The target was the HTH-type transcriptional regulator PrtR from Fundidesulfovibrio magnetotacticus.

Target sequence: MIPKVKARLSAGGGSLETGDEVVGLYAFRTEFVKRKGNSREMVLMDVSGDSMEPEIKSGDTLLIDQSQRKIIAGCIYAVGMDEEVVVKVLEKAPGKLILRSYNTLFPAIEIDMRGDLSDGVRIIGRVIWWCREAR

Starting minibinder: GPPRRASSATITLDPSIPDLTPATVRELYDRMLAAARAHPDPPPDFGIHIDLPGFSAAQKRVMRDRLPEIWAEVERELAQ

Predicted starting complex, target first:
Amino acid sequence: MIPKVKARLSAGGGSLETGDEVVGLYAFRTEFVKRKGNSREMVLMDVSGDSMEPEIKSGDTLLIDQSQRKIIAGCIYAVGMDEEVVVKVLEKAPGKLILRSYNTLFPAIEIDMRGDLSDGVRIIGRVIWWCREAR
Amino acid sequence: GPPRRASSATITLDPSIPDLTPATVRELYDRMLAAARAHPDPPPDFGIHIDLPGFSAAQKRVMRDRLPEIWAEVERELAQ
Repeated sequence: MIPKVKARLSAGGGSLETGDEVVGLYAFRTEFVKRKGNSREMVLMDVSGDSMEPEIKSGDTLLIDQSQRKIIAGCIYAVGMDEEVVVKVLEKAPGKLILRSYNTLFPAIEIDMRGDLSDGVRIIGRVIWWCREAR
Repeated sequence: GPPRRASSATITLDPSIPDLTPATVRELYDRMLAAARAHPDPPPDFGIHIDLPGFSAAQKRVMRDRLPEIWAEVERELAQ
């Protein structure tokens, strides 16, 4: 059973809150979740906003594996920025981490990986699946 | 990965129902099994969303502990 949560950071900001912020539980087929990653570290979260359009739309549900925090260029991550959770495509560049939106109306964010990199920025986990309800 | 349209079912639980008794566990098993059978050729990512509106933190902990056991029984029944 995978918890579905509101997008709220835990104390310390390194993960999603899975206590009082749980709004439901998802029963996936066991074979599916075993194939996707570490089910103990998985959470579901709804998308708000349009920064990841056209690929991910507001109201979509994301499956996030919080055990996958290593940056793979071009992969999608949930990222804690200050007190907020955002969804971005990550890539590394010399001395920098680049956070990109699929929606080109949103400018890329560049984080200095030296010195003050941890200035309110945390990688929460990798987005490994998402869905959109059919009507 | 590419965007998907999930085929899923939703079961909304009533927070006014007392603790999971044997009768309530059986009812939930029957509901989950019926929801799964309504999708006779489900996609690999098919799931049942158990919605918990108005549940306390204590009630949610009980559900997180007990629902996996019920779902495992449903999965075993579906495998026959």

Every structure and binding outcome here was computed, and nothing was measured.

## Variant 1: I50→H, L67→I

Binder I50, in strand 2, paired backbones with target L25 and packed against it, while L67, in helix 2, touched target M1. Set against the starting design, the first incumbent, this variant's predicted binding was far inferior. No reliable pose emerged. Polar histidine may have suited the greasy site poorly, but neither edit was isolated.

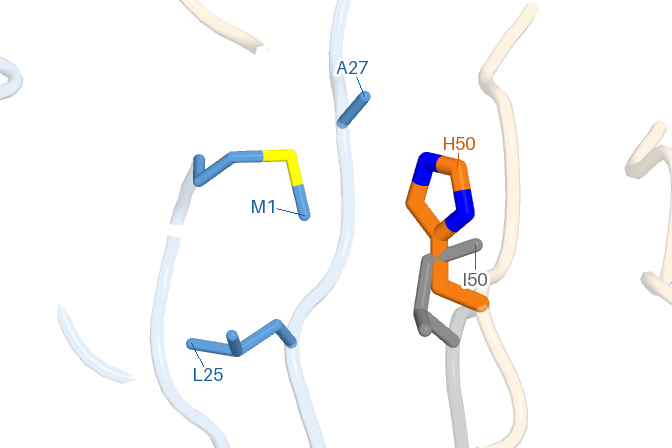
I50→H near target M1, L25 and A27, with the old side chain gray, the new one orange and target residues blue. Only one of the repeated predictions is pictured each time, with dashes for its possible hydrogen bonds; the discussion ignores those that don't recur across predictions.

## Variant 2: A57→H

Binder A57, in helix 2, grazed target D20. In silico, histidine left affinity about the same. It lay against target G19 and hydrogen-bonded to D20, but such loop contacts may only have repaid the cost of displacing water.

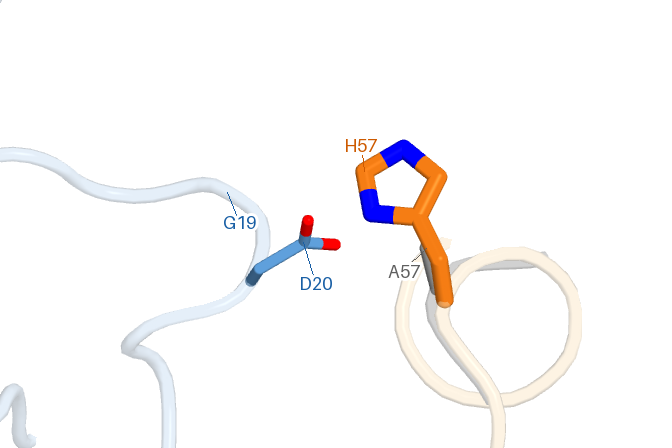
A57→H beside target G19 and D20.

## Variant 3: R4→I, L67→D

Binder loop residue R4 shared a backbone hydrogen bond with target R132, and L67 rested on target M1. Given these edits, the model expected greatly diminished binding. It could not place the binder with confidence. A carboxylate against nonpolar methionine was a plausible cause, though R4→I may have contributed.

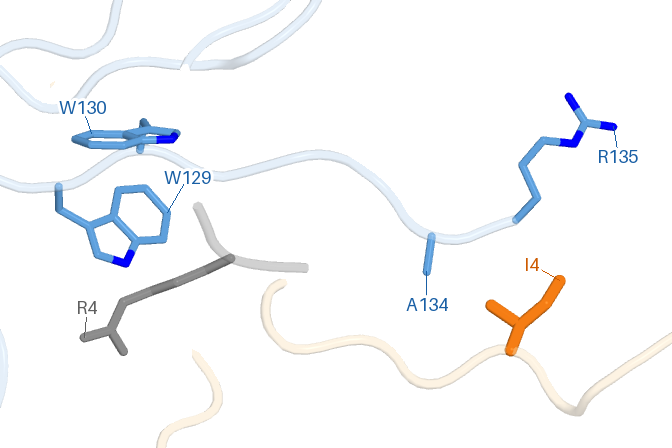
R4→I, overlaid on the earlier design's pose, with target W129, W130, A134 and R135.

## Variant 4: H49→S

Binder H49, in strand 2, lay against target Y26. The serine variant's predicted binding was indistinguishable from the incumbent's. Serine still touched Y26, as binder S8 now did, suggesting that the histidine ring was dispensable.

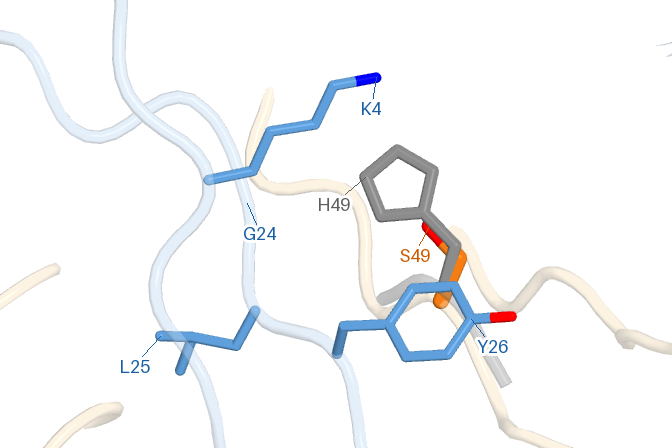
H49→S with target K4, G24, L25 and Y26.

## Variant 5: P42→V, G47→K

Binder loop residue P42 skimmed target R29, and G47, in strand 2, skimmed target A27 and F28. Computed affinity was essentially unchanged. V42 brushed target E31, while K47 lay on target Y26 and F28 and formed a salt bridge with E133. Binder L52 and K60 lost hydrogen bonds to the target backbone, perhaps cancelling the gain.

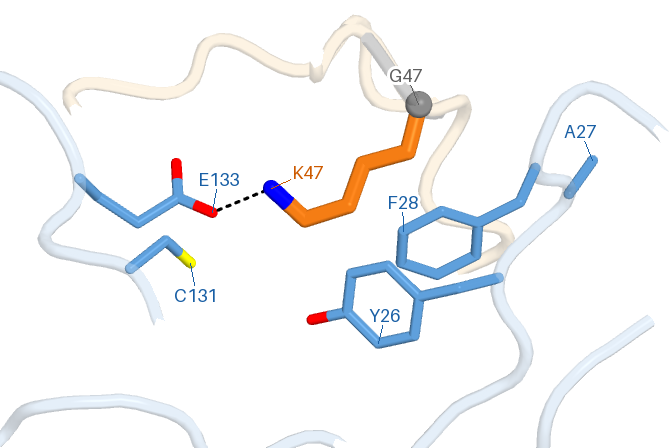
G47→K among target Y26, A27, F28, C131 and E133.

## Variant 6: P44→L

Binder loop residue P44 only just reached target R29, F32 and R35. Given leucine, the model expected improved binding, and this became the incumbent. L44 packed against target R29 and E31, probably because its longer side chain could reach their nonpolar stems. Binder A6 and T10 also gained hydrogen bonds to target W130 and E133, although some packing on target L25 was lost.

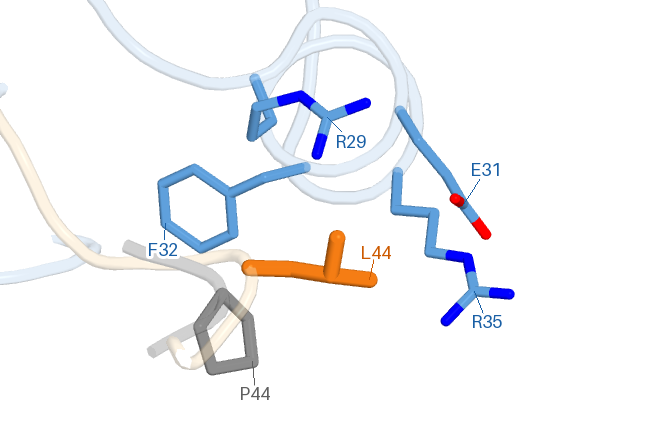
P44→L near target R29, E31, F32 and R35.

## Variant 7: I50→M, E75→F

Binder I50 paired backbones with target L25. E75, in helix 2, formed a salt bridge with target R29 and hydrogen-bonded to the backbone and side chain of target T30. Compared with the incumbent, predicted binding was far poorer, and no dependable pose was found. Phenylalanine could supply none of glutamate's polar bonds, a likely cost, though methionine's share was unknown.

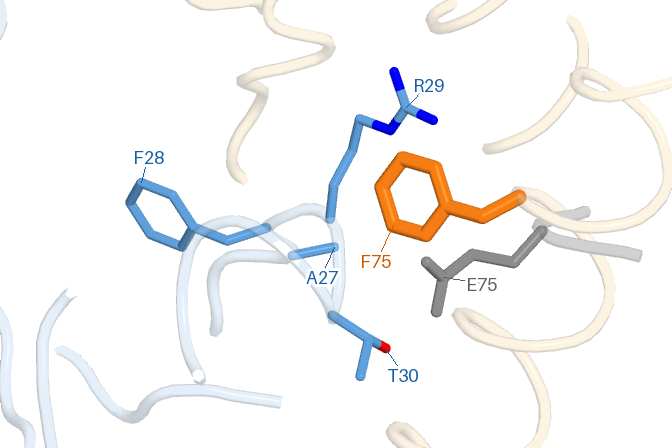
E75→F with target A27, F28, R29 and T30.

## Variant 8: P53→R, K60→V

Binder loop residue P53 had no stable target contact, and K60, in helix 2, hydrogen-bonded to the backbone of target D20 and V22. In silico, the pair raised affinity, and both edits were kept.

V60 packed against target V22. R53 made a backbone hydrogen bond with target V23 and a salt bridge with target D46, despite approaching the target's positive K4. The nonpolar contact, the extended backbone pairing or the salt bridge could each have helped.

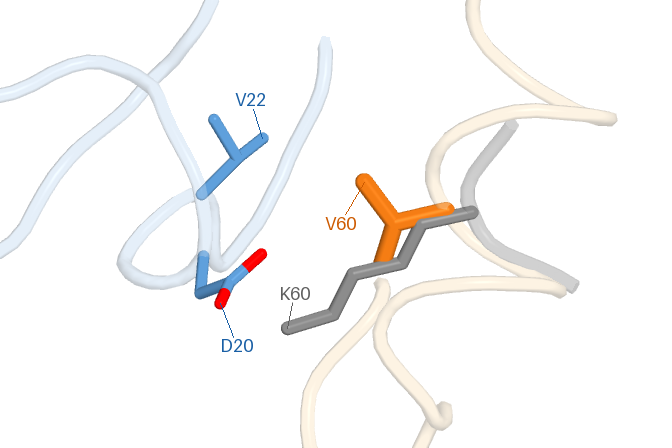
K60→V beside target D20 and V22.

## Variant 9: I50→L, L78→K

Binder I50 still paired with target L25, and L78, in helix 2, leaned on target R29. With these edits, the model expected diminished binding. L50 kept the backbone bond, but K78 made no lasting contact. Lysine may have been repelled by the arginine, or leucine may have supported the strand less well than β-branched isoleucine.

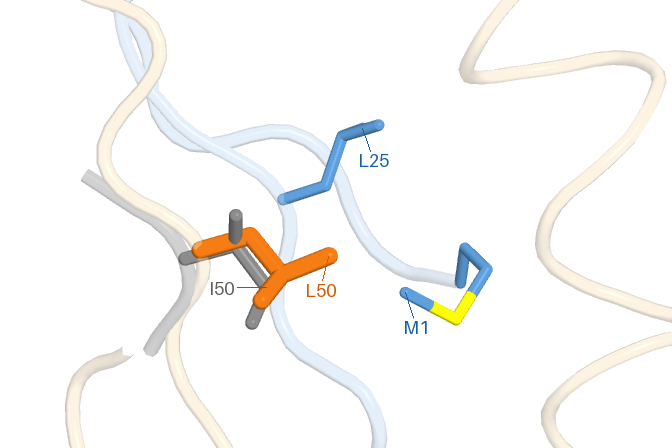
I50→L near target M1 and L25.

## Variant 10: E75→R, L78→S

Binder E75 bonded to target R29 and T30, and L78 also touched that arginine. Against the incumbent, modelled binding was far inferior. R75 only grazed T30, S78 held no contact, and binder W71 lost its packing on R29. Reversing a charge while removing nonpolar surface probably undid the grip on this patch.

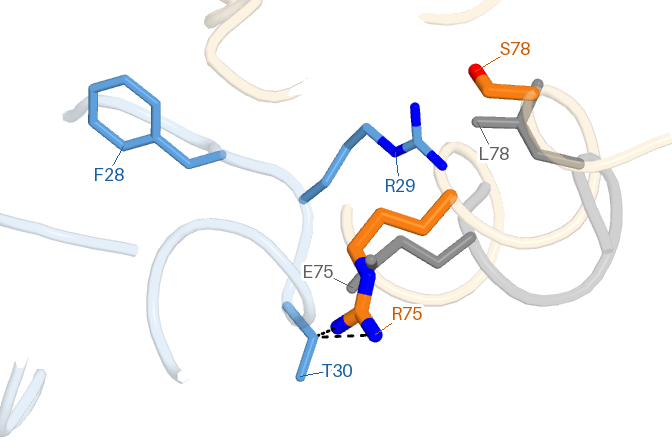
E75→R and L78→S with target F28, R29 and T30.

## Variant 11: R4→M

Binder R4 by now only brushed target W130. In silico, methionine made no clear difference to affinity. M4 found no consistent partner, suggesting that this loop side chain contributed little.

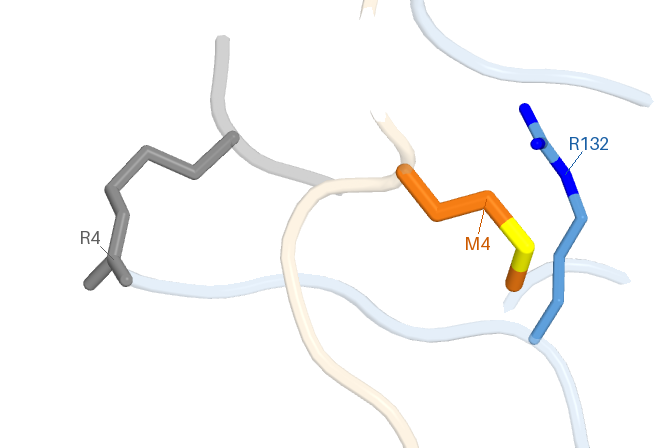
R4→M near target R132, with the old binder overlaid on the new pose.

## Variant 12: R5→V, S7→A

Binder loop residue R5 touched target W130 but sat near the like-charged target R132. S7, in strand 1, skimmed target W129, C131 and R132. Given both edits, the model expected improved binding, and they were carried forward.

V5 packed across target W130, C131 and R132, while A7 made only glancing contacts. Trading charge repulsion for compact nonpolar packing was the likely benefit, although neither edit was tested alone.

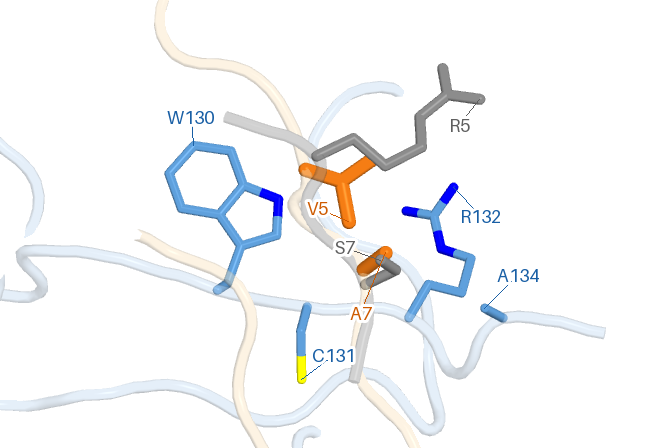
R5→V and S7→A along target W130, C131, R132 and A134.

## Variant 13: R53→Q, E75→R

Binder R53 now held only its backbone bond to target V23, and E75 still engaged target R29 and T30. This variant fell below the incumbent in predicted binding. Q53 preserved the backbone bond, whereas R75 lost glutamate's bonds, and binder W71 and L78 came off R29. That pointed toward the charge reversal as the main cost.

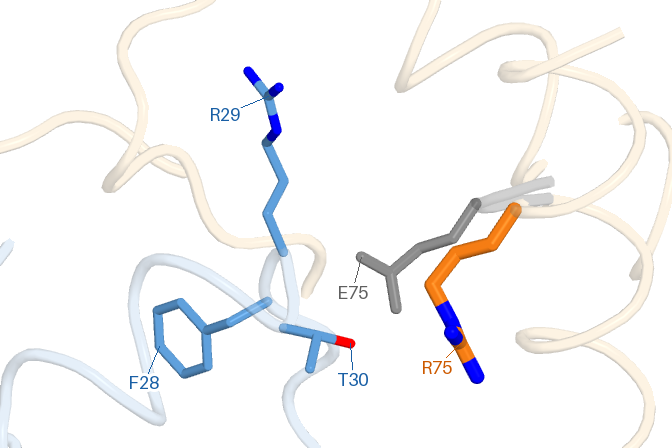
E75→R beside target F28, R29 and T30.

## Variant 14: A7→V, I50→R

Binder A7 lightly touched target W129, C131, R132 and A134, and I50 paired with target L25. In silico, the edits lowered affinity sharply, leaving no trustworthy pose to inspect. A charge beside L25 may have been costly, or valine may have crowded strand 1 against the target.

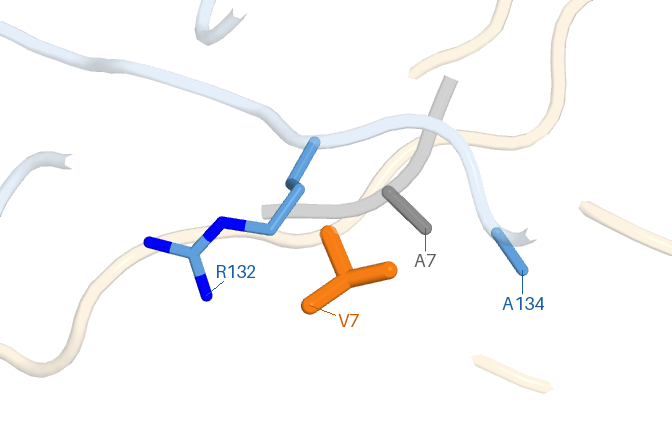
A7→V near target R132 and A134.

## Variant 15: A6→R, R64→M

Binder A6, in strand 1, touched target W129 and paired backbones with W130 and R132. R64, in helix 2, lay on target V22 and L25 and hydrogen-bonded to the backbone of target T18. Here the model expected weaker binding. R6 kept alanine's contacts, and M64 kept the packing but lost the hydrogen bond. That loss may have mattered, as may the added positive charge near target R132.

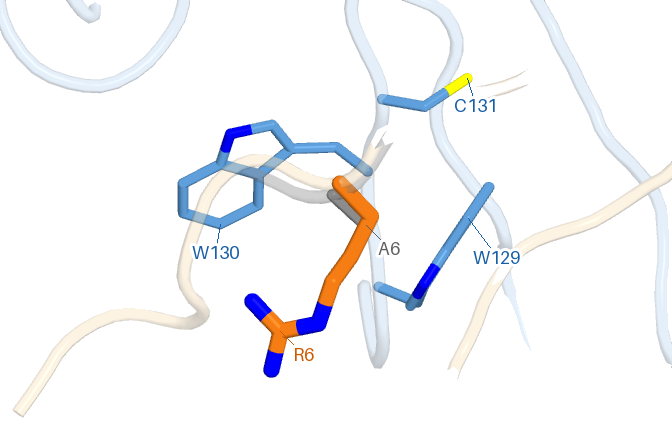
A6→R with target W129, W130 and C131.

## Variant 16: P68→L

Binder P68, in helix 2, sat against target M1. Set beside the incumbent, the leucine variant was inferior in predicted binding. L68 touched M1 too, so the contacts did not explain the drop.

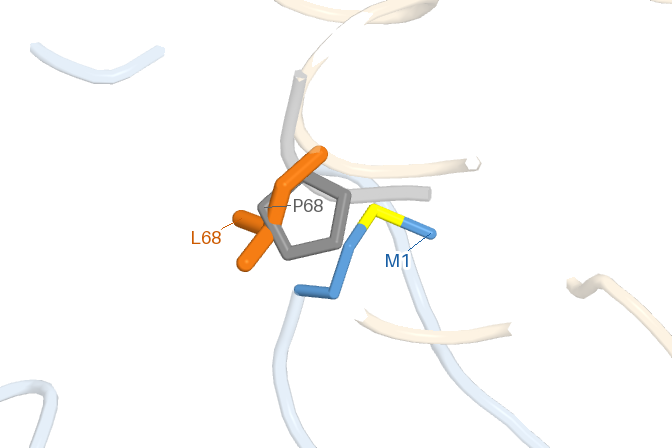
P68→L beside target M1.

## Variant 17: S8→I, H49→W

Binder S8, in strand 1, touched target C131 and shared a backbone bond with target A134, while H49 lay on target Y26. Computed affinity fell steeply.

W49 spread over target K4 and V23 through Y26, and I8 exchanged serine's contacts for Y26. Binder P3 and V5 both left target W130. The added bulk may have pushed the binder's N-terminal segment out of position, outweighing the new packing.

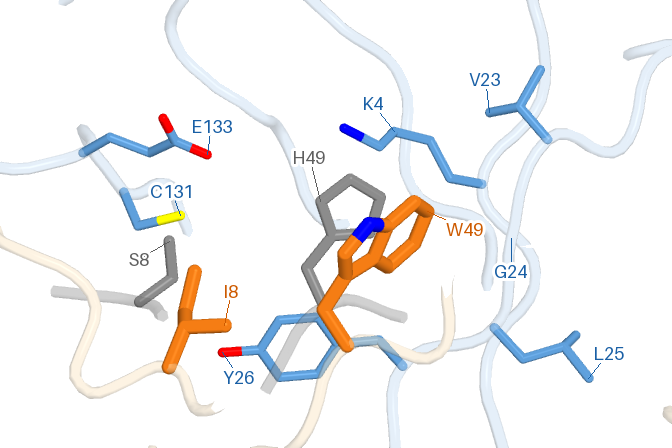
S8→I and H49→W with target K4, V23, G24, L25, Y26, C131 and E133.

## Variant 18: L67→A

Binder L67 contacted target M1 and L25. Given alanine, the model expected roughly unaltered binding. A67 kept only the M1 contact, while binder S8 and Y29 gained hydrogen bonds to target R132 and R29, respectively. A small nonpolar residue apparently sufficed, perhaps helped by those shifts.

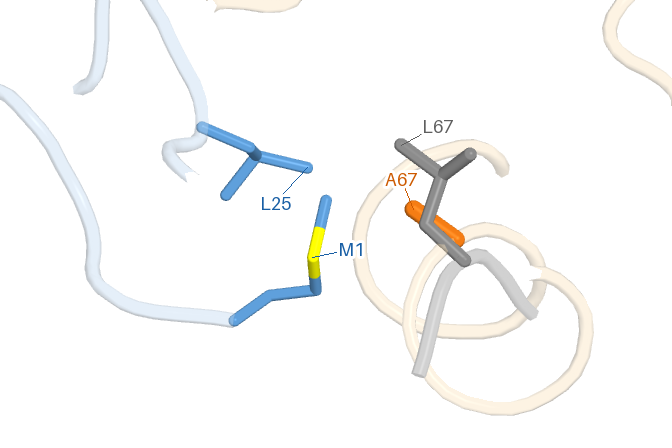
L67→A near target M1 and L25.

## Variant 19: M63→G, E75→S

In the binder's helix 2, M63 grazed target L25 and E75 bonded to target R29 and T30. Predicted binding was inferior to the incumbent's. G63 still grazed L25, but S75 had no persistent contact, and binder W71 slipped off R29. Short, neutral serine probably could not replace glutamate, and glycine may also have loosened the helix.

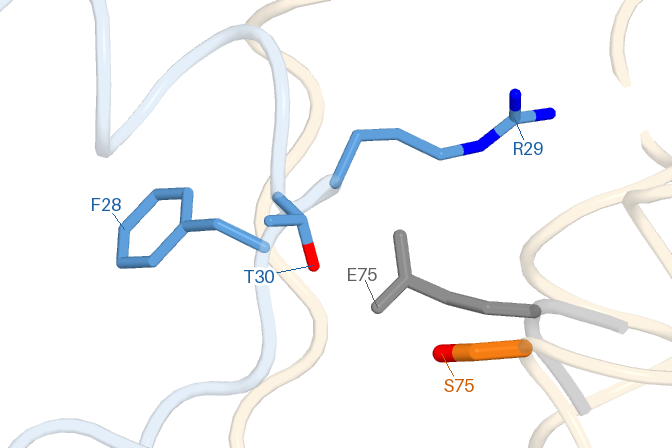
E75→S with target F28, R29 and T30.

## The best design and what the predictions favored

The best design was variant 12, carrying R5→V, S7→A, P44→L, P53→R and K60→V. Its predicted binding was far better than the starting design's, and its interface was modelled with confidence.

Final sequence: GPPRVAASATITLDPSIPDLTPATVRELYDRMLAAARAHPDPPLDFGIHIDLRGFSAAQVRVMRDRLPEIWAEVERELAQ

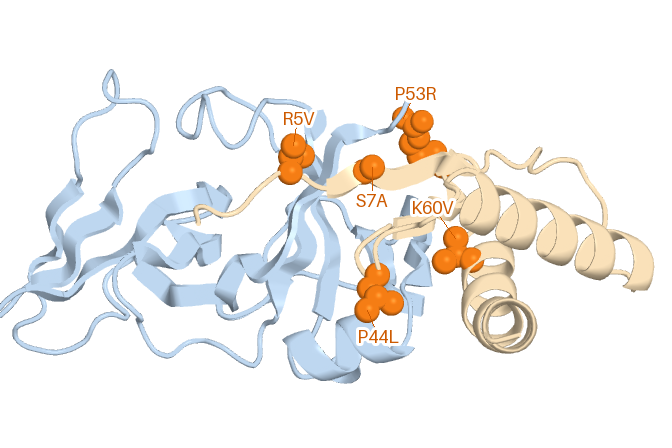
The final complex, with the target pale blue, the binder pale orange and side chains that differ from the start as orange spheres.

The predictions favored backbone pairing along two stretches of the target. Binder A6 and S8 paired with target W130, R132 and A134, while binder I48, I50, L52 and R53 paired with target A27, L25 and V23. Packing surrounded these bonds: binder V5 on target W130 through R132, L44 on target E31, D45 on target F32 and W129, V60 on target V22, P68 on target M1, and W71 across target M1 and A27 through R29.

They also favored glutamate at binder position 75, facing target R29 and T30, with nonpolar L78 alongside, isoleucine at 50 and probably a long hydrogen-bond donor at 64. Every variant that altered E75 or I50 was predicted to bind worse, although each carried a second edit.

Binder positions 4, 49, 57 and 67 each tolerated a substitution without predicted gain. The changes to avoid appeared to be positive charge facing target R29 or R132, charged or polar groups at binder 50 and 67, leucine at 68, and bulky residues at 8 and 49 together.